The starting design is an antibody Fv modelled against a GIY-YIG nuclease family protein from Alphaproteobacteria.

Target sequence: MPREARKAAVNAYKDRAVEAGIYAIRCAATGETWVGGAPDLPAIRNRLWFTLRLGTNTHRTLQDAWNRHGADAFAFEIVERLDEEASGYVRDRAMREHLTRWADRLGAVRI

Starting design: VH: QVQLVQSGAEVKKPGSSVKVSCKASGGTFSNYDIHWVRQAPGQGLEWIGRIFPPQDIPNYNQKFKGRATITADKSTSTAYMELSSLRSEDTAVYYCARGDIIGTIAFAYWGQGTLVTVSS VL: QIQLTQSPSSLSASVGDRVTITCSASSSGIRFYWYQQKPGKAPKAWIYYADMLESGVPSRFSGSGSGTDYTLTISSLQPEDFATYYCQQQKGTLSTFGGGTKVEIK

Here is the predicted structure of the unmutated complex.
């Protein structure tokens, strides 16, 4: 790959849209719900499911529920996507405020 | 499309028991809890309990503990609610219901209802 | 278990009226829902998570509240809105319904 074409490919990858937002995880066996914010929603789902399967997820109540009830009891849901055009500080503040709102709506544990 | 089909109406004497069935079709029976709700004539909705079929673990409204038994049979995609020691005030339409996603949201799917009449 | 006190138990109103129904919970940390029921039919899910309208619900309906105090509002009552409305809470594996509010034609 020519040097200039490789530089263009790297720059295009860096410019890809990233879906920031609020997600929820539910356990149907217990009715427990967890909410979190992430700058990259597809990435956080993959990381959460991978660590839960391995038993290495750092969110103790979530990992305990997963170990007790199994993957088939769990679902991941995106509950809100945030504006990707916002700056890092503005987006981070908005995410914290929206996360508090969703935790209240869902009666959920924040993670 | 999800459908919940319930067993037919029943007439019972006081002191007896009734067992109502709820067969789910058009979706996965596993991973969804099934709830039971009743409504006496001219009265409001009353939640009886639920079961999560994969775990076979029921949970009950305290009012019905000791009289209600909720079970599920995954092989037939059918949930059951049995109410014992029937009284005239147990006369009601009994509904089964299910949420629209795993981990209960609003009850989006309801059975057609089963009228249970307990003559005094 | 958590009790829901819904009020009023009934009301009479005319087409075009603004209608407000309240529901108070004995504890917070709940998921909160509203249902519409017409005679002879099963209830329909109407509002979920306190303030989010189910698909097909007209925008004249709104929900509000958090914690223990919740409200359903109809901004301009229509003929098809005469029904009984129930609040519902869920916490963990347990649930309860409010007593219902019957909305009748004046």
């Amino acid at each position: 790959m020519p040097r200039e074409a490789r530089k263009a490919a790297v720059n295009a990858y860096k410019d890809r849209a990233v879906e920031a937002g609020i997600y929820a995880i539910r356990c149907a066996a217990t009715g427990e719900t967890w909410v979190g914010g992430a700058p990259d929603l597809p990435a956080i789902r993959n990381r959460l499911w991978f660590t839960l399967r391995l038993g290495t997820n750092t969110h103790r109540t979530l990992q305990d529920a997963w170990n007790r009830h199994g993957a088939d009891a769990f679902a991941f849901e995106i509950v809100e996507r945030l504006d990707e055009e916002a700056s890092g500080y503005v987006r981070d503040r908005a995410m914290r405020e929206h996360l508090t709102r969703w935790a209240d709506r869902l009666g959920a544990v924040r993670i | 499309q999800v459908q919940l089909v319930q067993s037919g109406a029943e007439v019972k004497k006081p002191g007896s028991s009734v067992k109502v069935s709820c067969k789910a079709s058009g979706g996965t029976f596993s991973n969804y809890d099934i709830h039971w709700v009743r409504q006496a004539p001219g009265q409001g909705l009353e939640w009886i309990g639920r079961i999560f079929p994969p775990q076979d673990i029921p949970n009950y409204n305290q009012k019905f503990k000791g009289r209600a038994t909720i079970t599920a049979d995954k092989s037939t995609s059918t949930a059951y609610m049995e109410l014992s020691s029937l009284r005239s005030e147990d006369t009601a339409v009994y509904y089964c219901a299910r949420g629209d996603i795993i981990g209960t949201i609003a009850f989006a799917y309801w059975g057609q209802g089963t009228l249970v009449t307990v003559s005094s | 278990q958590i009790q829901l006190t819904q009020s009023p138990s009934s009301l009479s109103a005319s087409v075009g009226d603004r209608v407000t129904i309240t529901c108070s919970a004995s504890s917070s940390g709940i998921r909160f829902y509203w249902y519409q029921q017409k005679p002879g039919k099963a209830p329909k899910a109407w509002i979920y998570y306190a303030d989010m309208l189910e698909s097909g619900v007209p925008s004249r309906f709104s929900g509000s509240g958090s914690g223990t105090d919740y409200t359903l509002t109809i901004s301009s009552l229509q003929p098809e809105d005469f029904a009984t409305y129930y609040c519902q809470q869920q916490k963990g594996t347990l649930s309860t319904f409010g007593g219902g509010t019957k909305v009748e034609i004046k």

Residues are numbered sequentially along each chain, and binder residues are marked VH or VL. All structures and binding effects here are computed, and only experiments could confirm them.

VH R50, VH F52 and VL T93 meet the target's A28–T30 loop. VH F52 also reaches target A73, while VH Q55 hydrogen-bonds to the backbone of nearby H69. In CDR-H3, VH I101 and VH I102 rest on the target's strand residues E77 and A75. VL R31, Y49, D51 and M52 gather along the target helix carrying W102, R105 and L106.

Does VH F52K make this a better binder? No, it is predicted to make a worse one. The phenylalanine in CDR-H2 lies against target A28, A29 and A73, and with lysine the binder finds no reliable placement. A charged, flexible side chain probably suits this patch of methyl groups poorly.

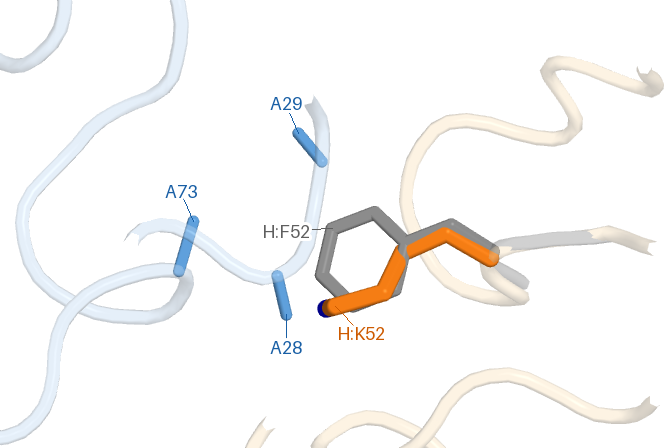
VH F52K beside target A28, A29 and A73, with the old side chain gray, the new one orange and target residues blue. The close-ups each come from a single predicted structure, whose polar contacts are dashed; the description keeps to bonds found in a majority of the models.

What verdict describes the predicted binding effect of VH D33I with VH G103V? Improvement. VH D33 in CDR-H1 has no stable contact, whereas isoleucine meets target A28. VH G103 only grazes target R26 and A28, whereas valine settles against A24 and E77. VH Q55 also gains a hydrogen bond to target D72, and VL R31 loses one to T33. Added nonpolar packing may explain the gain, though neither substitution can be credited alone. Both enter the working design, the best variant so far.

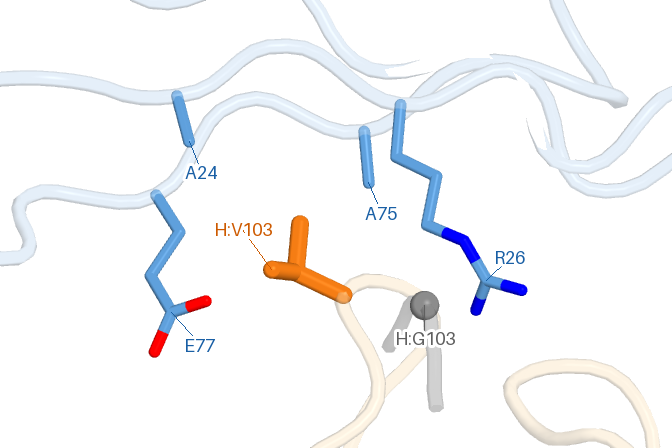
VH G103V with target A24, R26, A75 and E77.

Would VH Q55Y be a step backward? Yes, predicted binding worsens. Glutamine in CDR-H2 hydrogen-bonds to target D72 and the H69 backbone, while tyrosine leans on A29 and A73 instead. Elsewhere, VH V103 and VL R31 gain contacts, but VH I33 leaves target A28 and VL M52 leaves W102. With so much shifting, the cost is hard to assign to the lost hydrogen bonds.

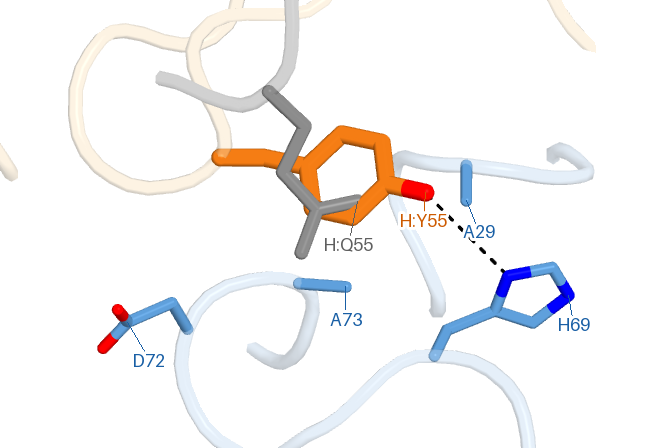
VH Q55Y with target A29, H69, D72 and A73.

Does VH F52I with VL T93I leave binding better or worse than in the working design? Far worse, by prediction. VH F52 covers target A28 and A73, and VL T93 in CDR-L3 touches T30, but the variant cannot be placed with confidence. Losing the flat ring, losing the threonine hydroxyl, or both could be responsible.

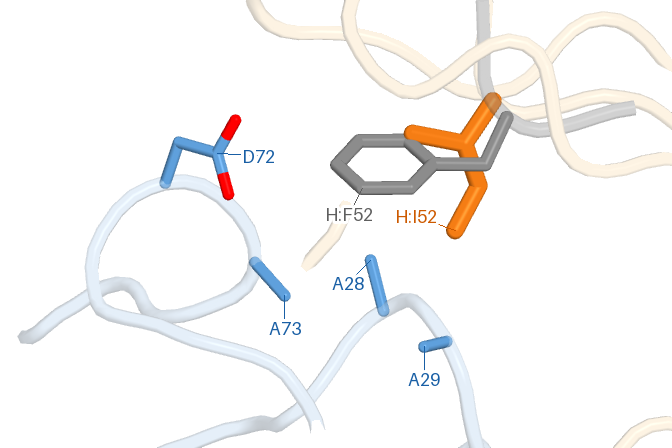
VH F52I with target A28, A29, D72 and A73.

Does VL R31Y make this a better binder? No, the prediction is a far worse one. The CDR-L1 arginine lies against target L106, close to the like-charged R26. Tyrosine removes that possible repulsion, yet no convincing complex forms. Arginine's long, flexible reach may matter more than the charge penalty.

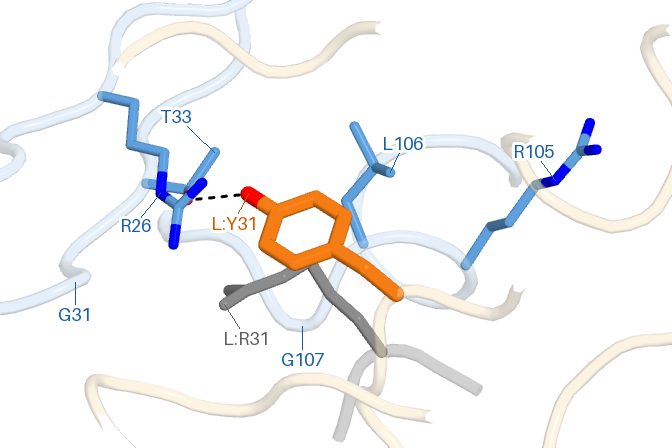
VL R31Y with target R26, T33, L106 and neighbouring residues.

What does VL M52Q mean for predicted binding? Decline. Methionine in CDR-L2 nestles against target W102 and R105. Glutamine merely brushes R105, and VL Y49 loses its own contact with that residue. The two side chains are similar in length, so this helix face seems to prefer the nonpolar one.

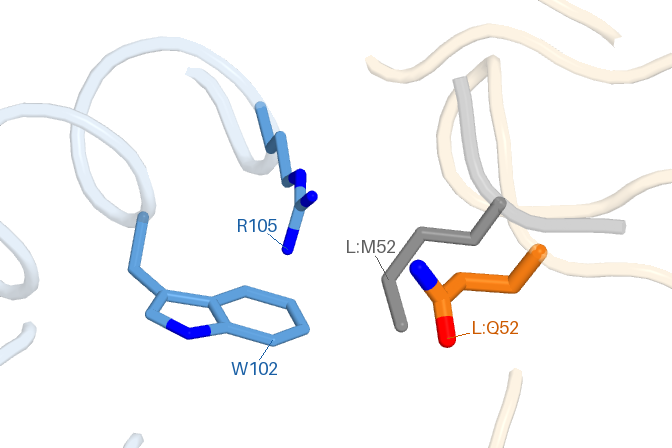
VL M52Q with target W102 and R105.

Would VH I33A be a step backward? Yes, and by prediction a large one. Isoleucine touches target A28, and trimming it to alanine leaves no dependable pose. Its bulk may support the surrounding binder loops, but that single contact does not explain so large a drop.

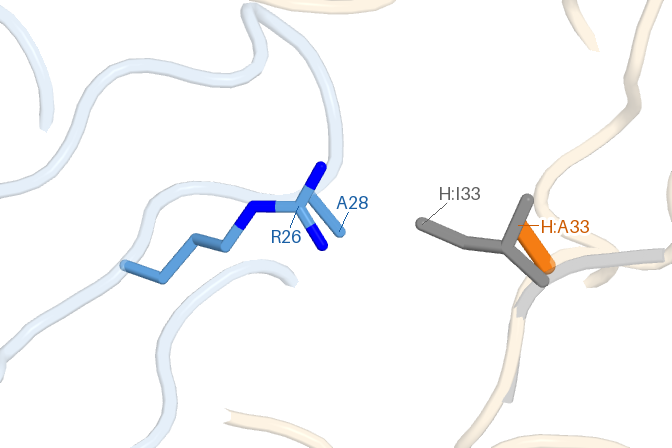
VH I33A with target R26 and A28.

Is binding expected to be better or worse with VH R50S? Worse. Although it sits near the positive target R26, this CDR-H2 arginine hydrogen-bonds to the backbone of A28. Serine makes no lasting contact, and the bond from VH Q55 to target D72 also disappears. Serine is probably too short to reach the loop.

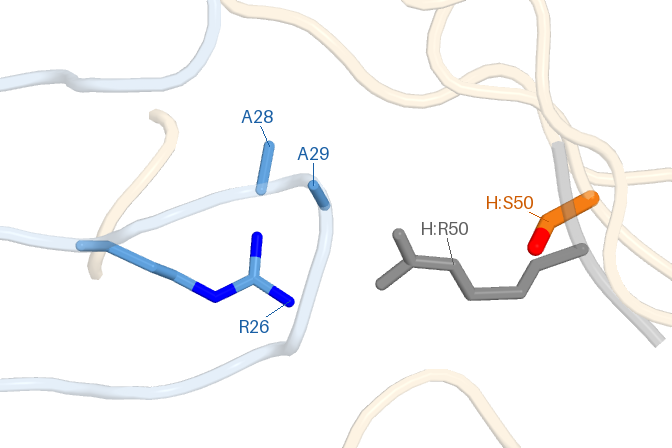
VH R50S with target R26, A28 and A29.

Does VL Y49K improve the binder? No, modelled binding is far worse. The CDR-L2 tyrosine spreads across target W102, R105 and L106, and the lysine variant has no trustworthy pose. A likely reason is that it gives up a broad aromatic surface, perhaps compounded by placing a positive charge near R105.

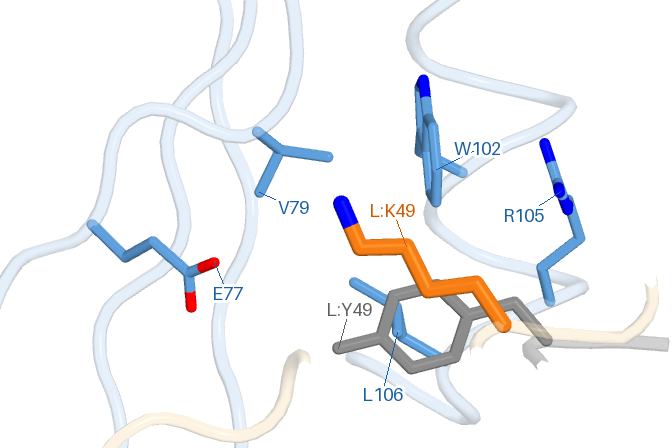
VL Y49K with target E77, V79, W102, R105 and L106.

Which word sums up the computed effect of VH I105D? Improvement. This CDR-H3 isoleucine has no consistent target contact, while aspartate just reaches target R26. A negative charge near that arginine is plausibly favorable, though the contact is too light to settle the matter. VH I105D joins the working design.

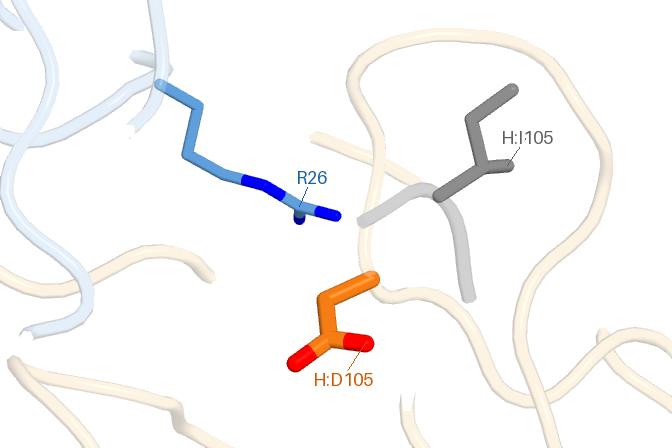
VH I105D with target R26.

Would VH Q55Y be a step backward on this updated design? No, the prediction is more like standing still. The hydrogen bonds to target H69 and D72 give way to packing against A29, D72 and A73, and the binder shifts. VH I101 gains contacts with target R26 and A28, but VH I33 leaves A28, VL D51 loses its salt bridge to R105, and VH D100 approaches the like-charged E77. Gains and losses may cancel, so a substitution's effect can depend on its background. Glutamine stays.

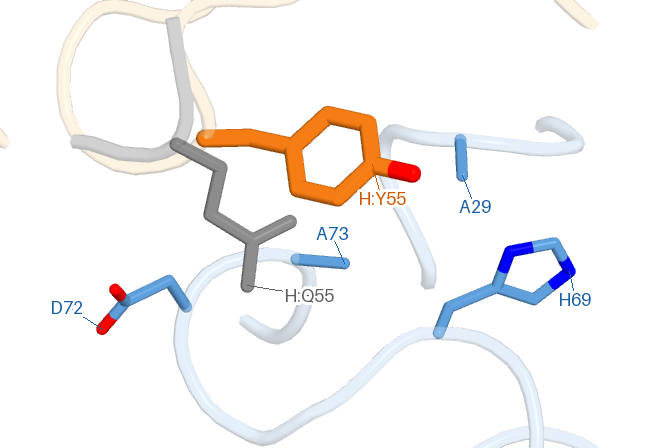
VH Q55Y with target A29, H69, D72 and A73.

Does VH Q55L leave binding better or worse? Neither, as predicted binding looks about equal. Leucine trades the same two hydrogen bonds for contact with target A73, while VH F52 slips off A73 and VH I33 off A28. Those bonds appear dispensable here, but the working design is unchanged.

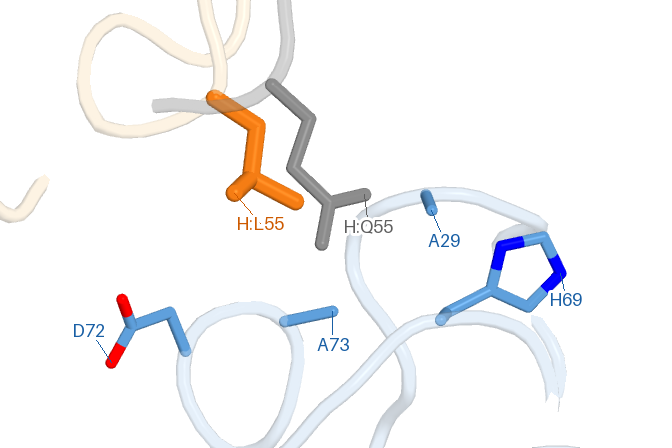
VH Q55L with target A29, H69, D72 and A73.

Does VL R31S make a better binder? No, a worse one is predicted. Arginine presses against target L106, whereas serine only skims R105 and L106. The pose moves, giving VH I101 and VH I102 new contacts but separating VH I33 from target A28 and VL Y49 from R105. Since both a ring and a small side chain fall short, arginine's particular shape and polar tip probably matter.

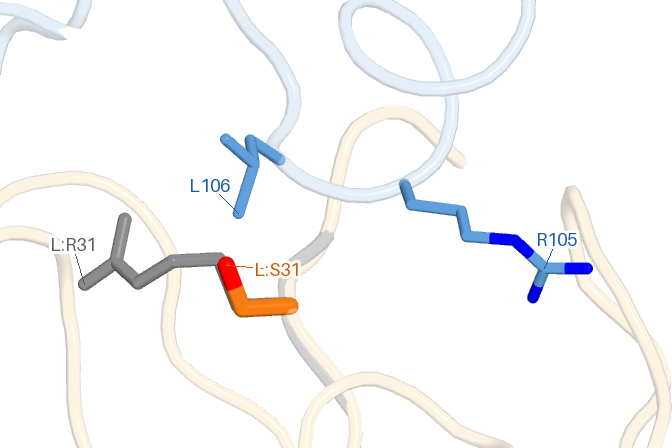
VL R31S with target R105 and L106.

What verdict fits the predicted effect of VH D105E with VL Y49E? Decline. The longer VH glutamate turns a glancing contact with target R26 into packing and a salt bridge, and VH I101 and VH V103 gain contacts with E77. The VL glutamate keeps target R105 and L106 but loses W102. Removing the tyrosine ring may outweigh the gains, although this round cannot separate the two substitutions.

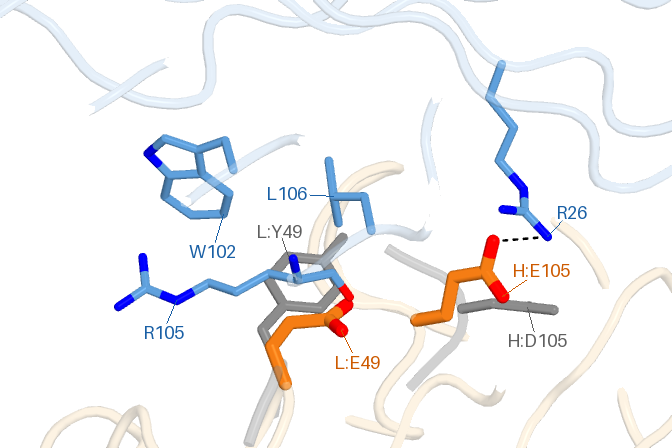
VL Y49E and VH D105E with target R26, W102, R105 and L106.

Would VH R50H with VH T104V be a step backward? Yes, computed binding worsens. The arginine's hydrogen bond to the target A28 backbone and the threonine's faint touch on R26 vanish, and neither replacement holds a contact. CDR-H3 gains packing on target A75, E77 and V79, while VH I33 loses A28 and VH Q55 loses H69. The result echoes VH R50S, but the valine may contribute too.

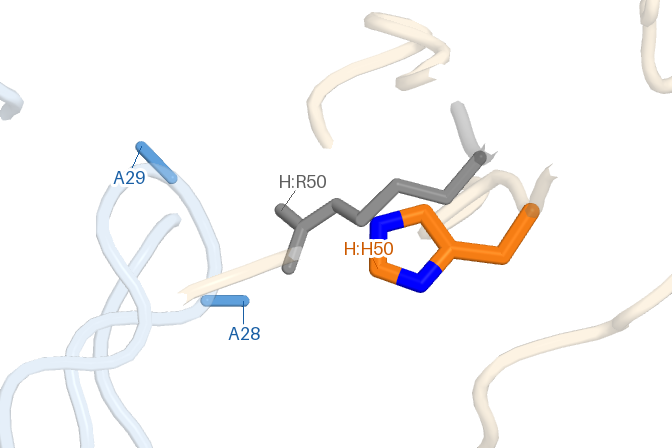
VH R50H with target A28 and A29.

Is binding better or worse with VH I101G? Better, according to the prediction. Isoleucine and glycine alike hardly reach target E77, so the local contact does not explain it. Elsewhere, VH Q55 gains target A73, and VL R31 meets R26 and hydrogen-bonds to T33, while VH I33 loses A28. Glycine may let CDR-H3 settle more comfortably. It is carried forward.

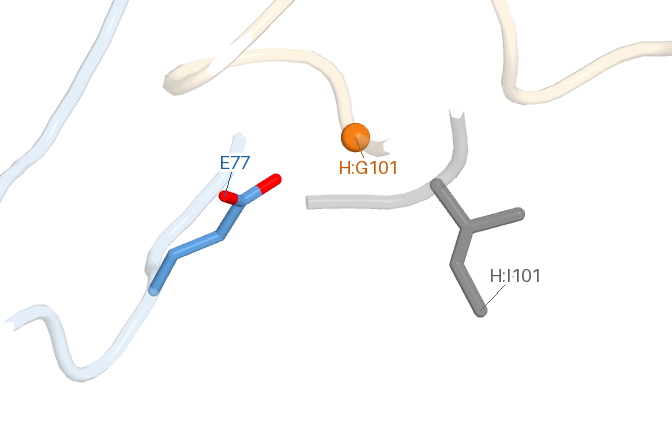
VH I101G with target E77.

Does VH T104K make this a better binder? No, predicted binding is much the same. Threonine grazes target E77, and lysine forms a backbone hydrogen bond with it, but VH V103 loses contact with target R26 and VL M52 with R105. The exchange seems roughly even, and threonine stays.

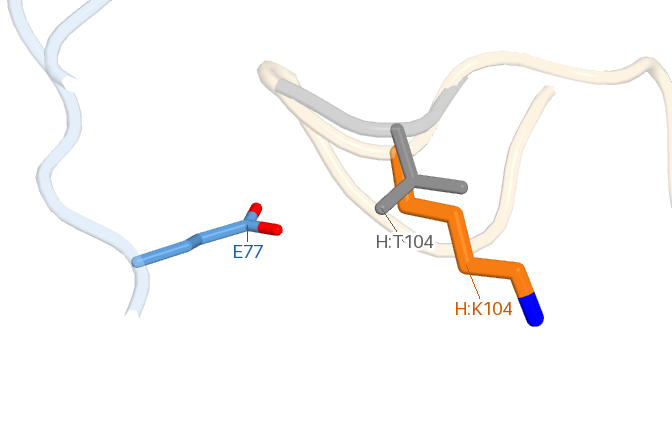
VH T104K with target E77.

Which design ranks highest overall? It is the one carrying VH D33I, I101G, G103V and I105D, which is predicted to bind far better than the start and has a confidently modelled interface.

Final design: VH: QVQLVQSGAEVKKPGSSVKVSCKASGGTFSNYIIHWVRQAPGQGLEWIGRIFPPQDIPNYNQKFKGRATITADKSTSTAYMELSSLRSEDTAVYYCARGDGIVTDAFAYWGQGTLVTVSS VL: QIQLTQSPSSLSASVGDRVTITCSASSSGIRFYWYQQKPGKAPKAWIYYADMLESGVPSRFSGSGSGTDYTLTISSLQPEDFATYYCQQQKGTLSTFGGGTKVEIK

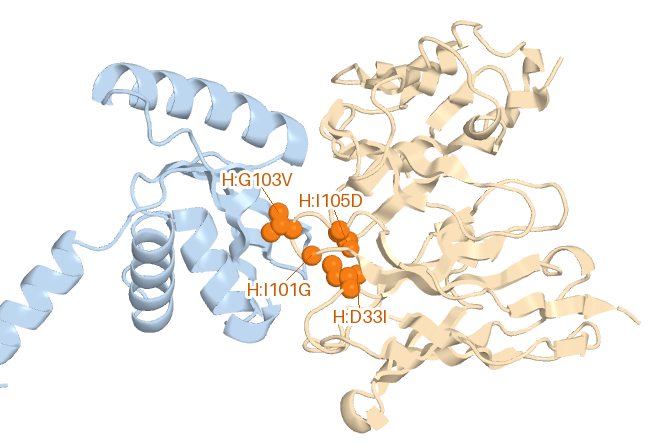
The final complex, with the target pale blue, the binder pale orange and side chains that differ from the start as orange spheres.

What, then, does this target want from a binder? At the target's A28 loop and A73, the predictions favor an aromatic ring at VH 52 and an arginine at VH 50 that reaches the backbone. Isoleucine is strongly preferred to alanine at VH 33, even though its direct contact does not persist. VH 55 is more tolerant, depending on background.

Along the target's strands, the favored CDR-H3 has glycine at VH 101, nonpolar VH I102 and V103 providing packing and backbone hydrogen bonds, and acidic VH D105, which forms a salt bridge with target R26 in the final model.

On the target's W102–L106 helix, the predictions favor aromatic VL Y49, nonpolar VL M52 and long VL R31, with VL D51 pairing with target R105. They argue against lysine in place of VH F52 or VL Y49, a polar amide at VL 52, and replacing VH R50 or VL R31 merely because it lies near a positive charge.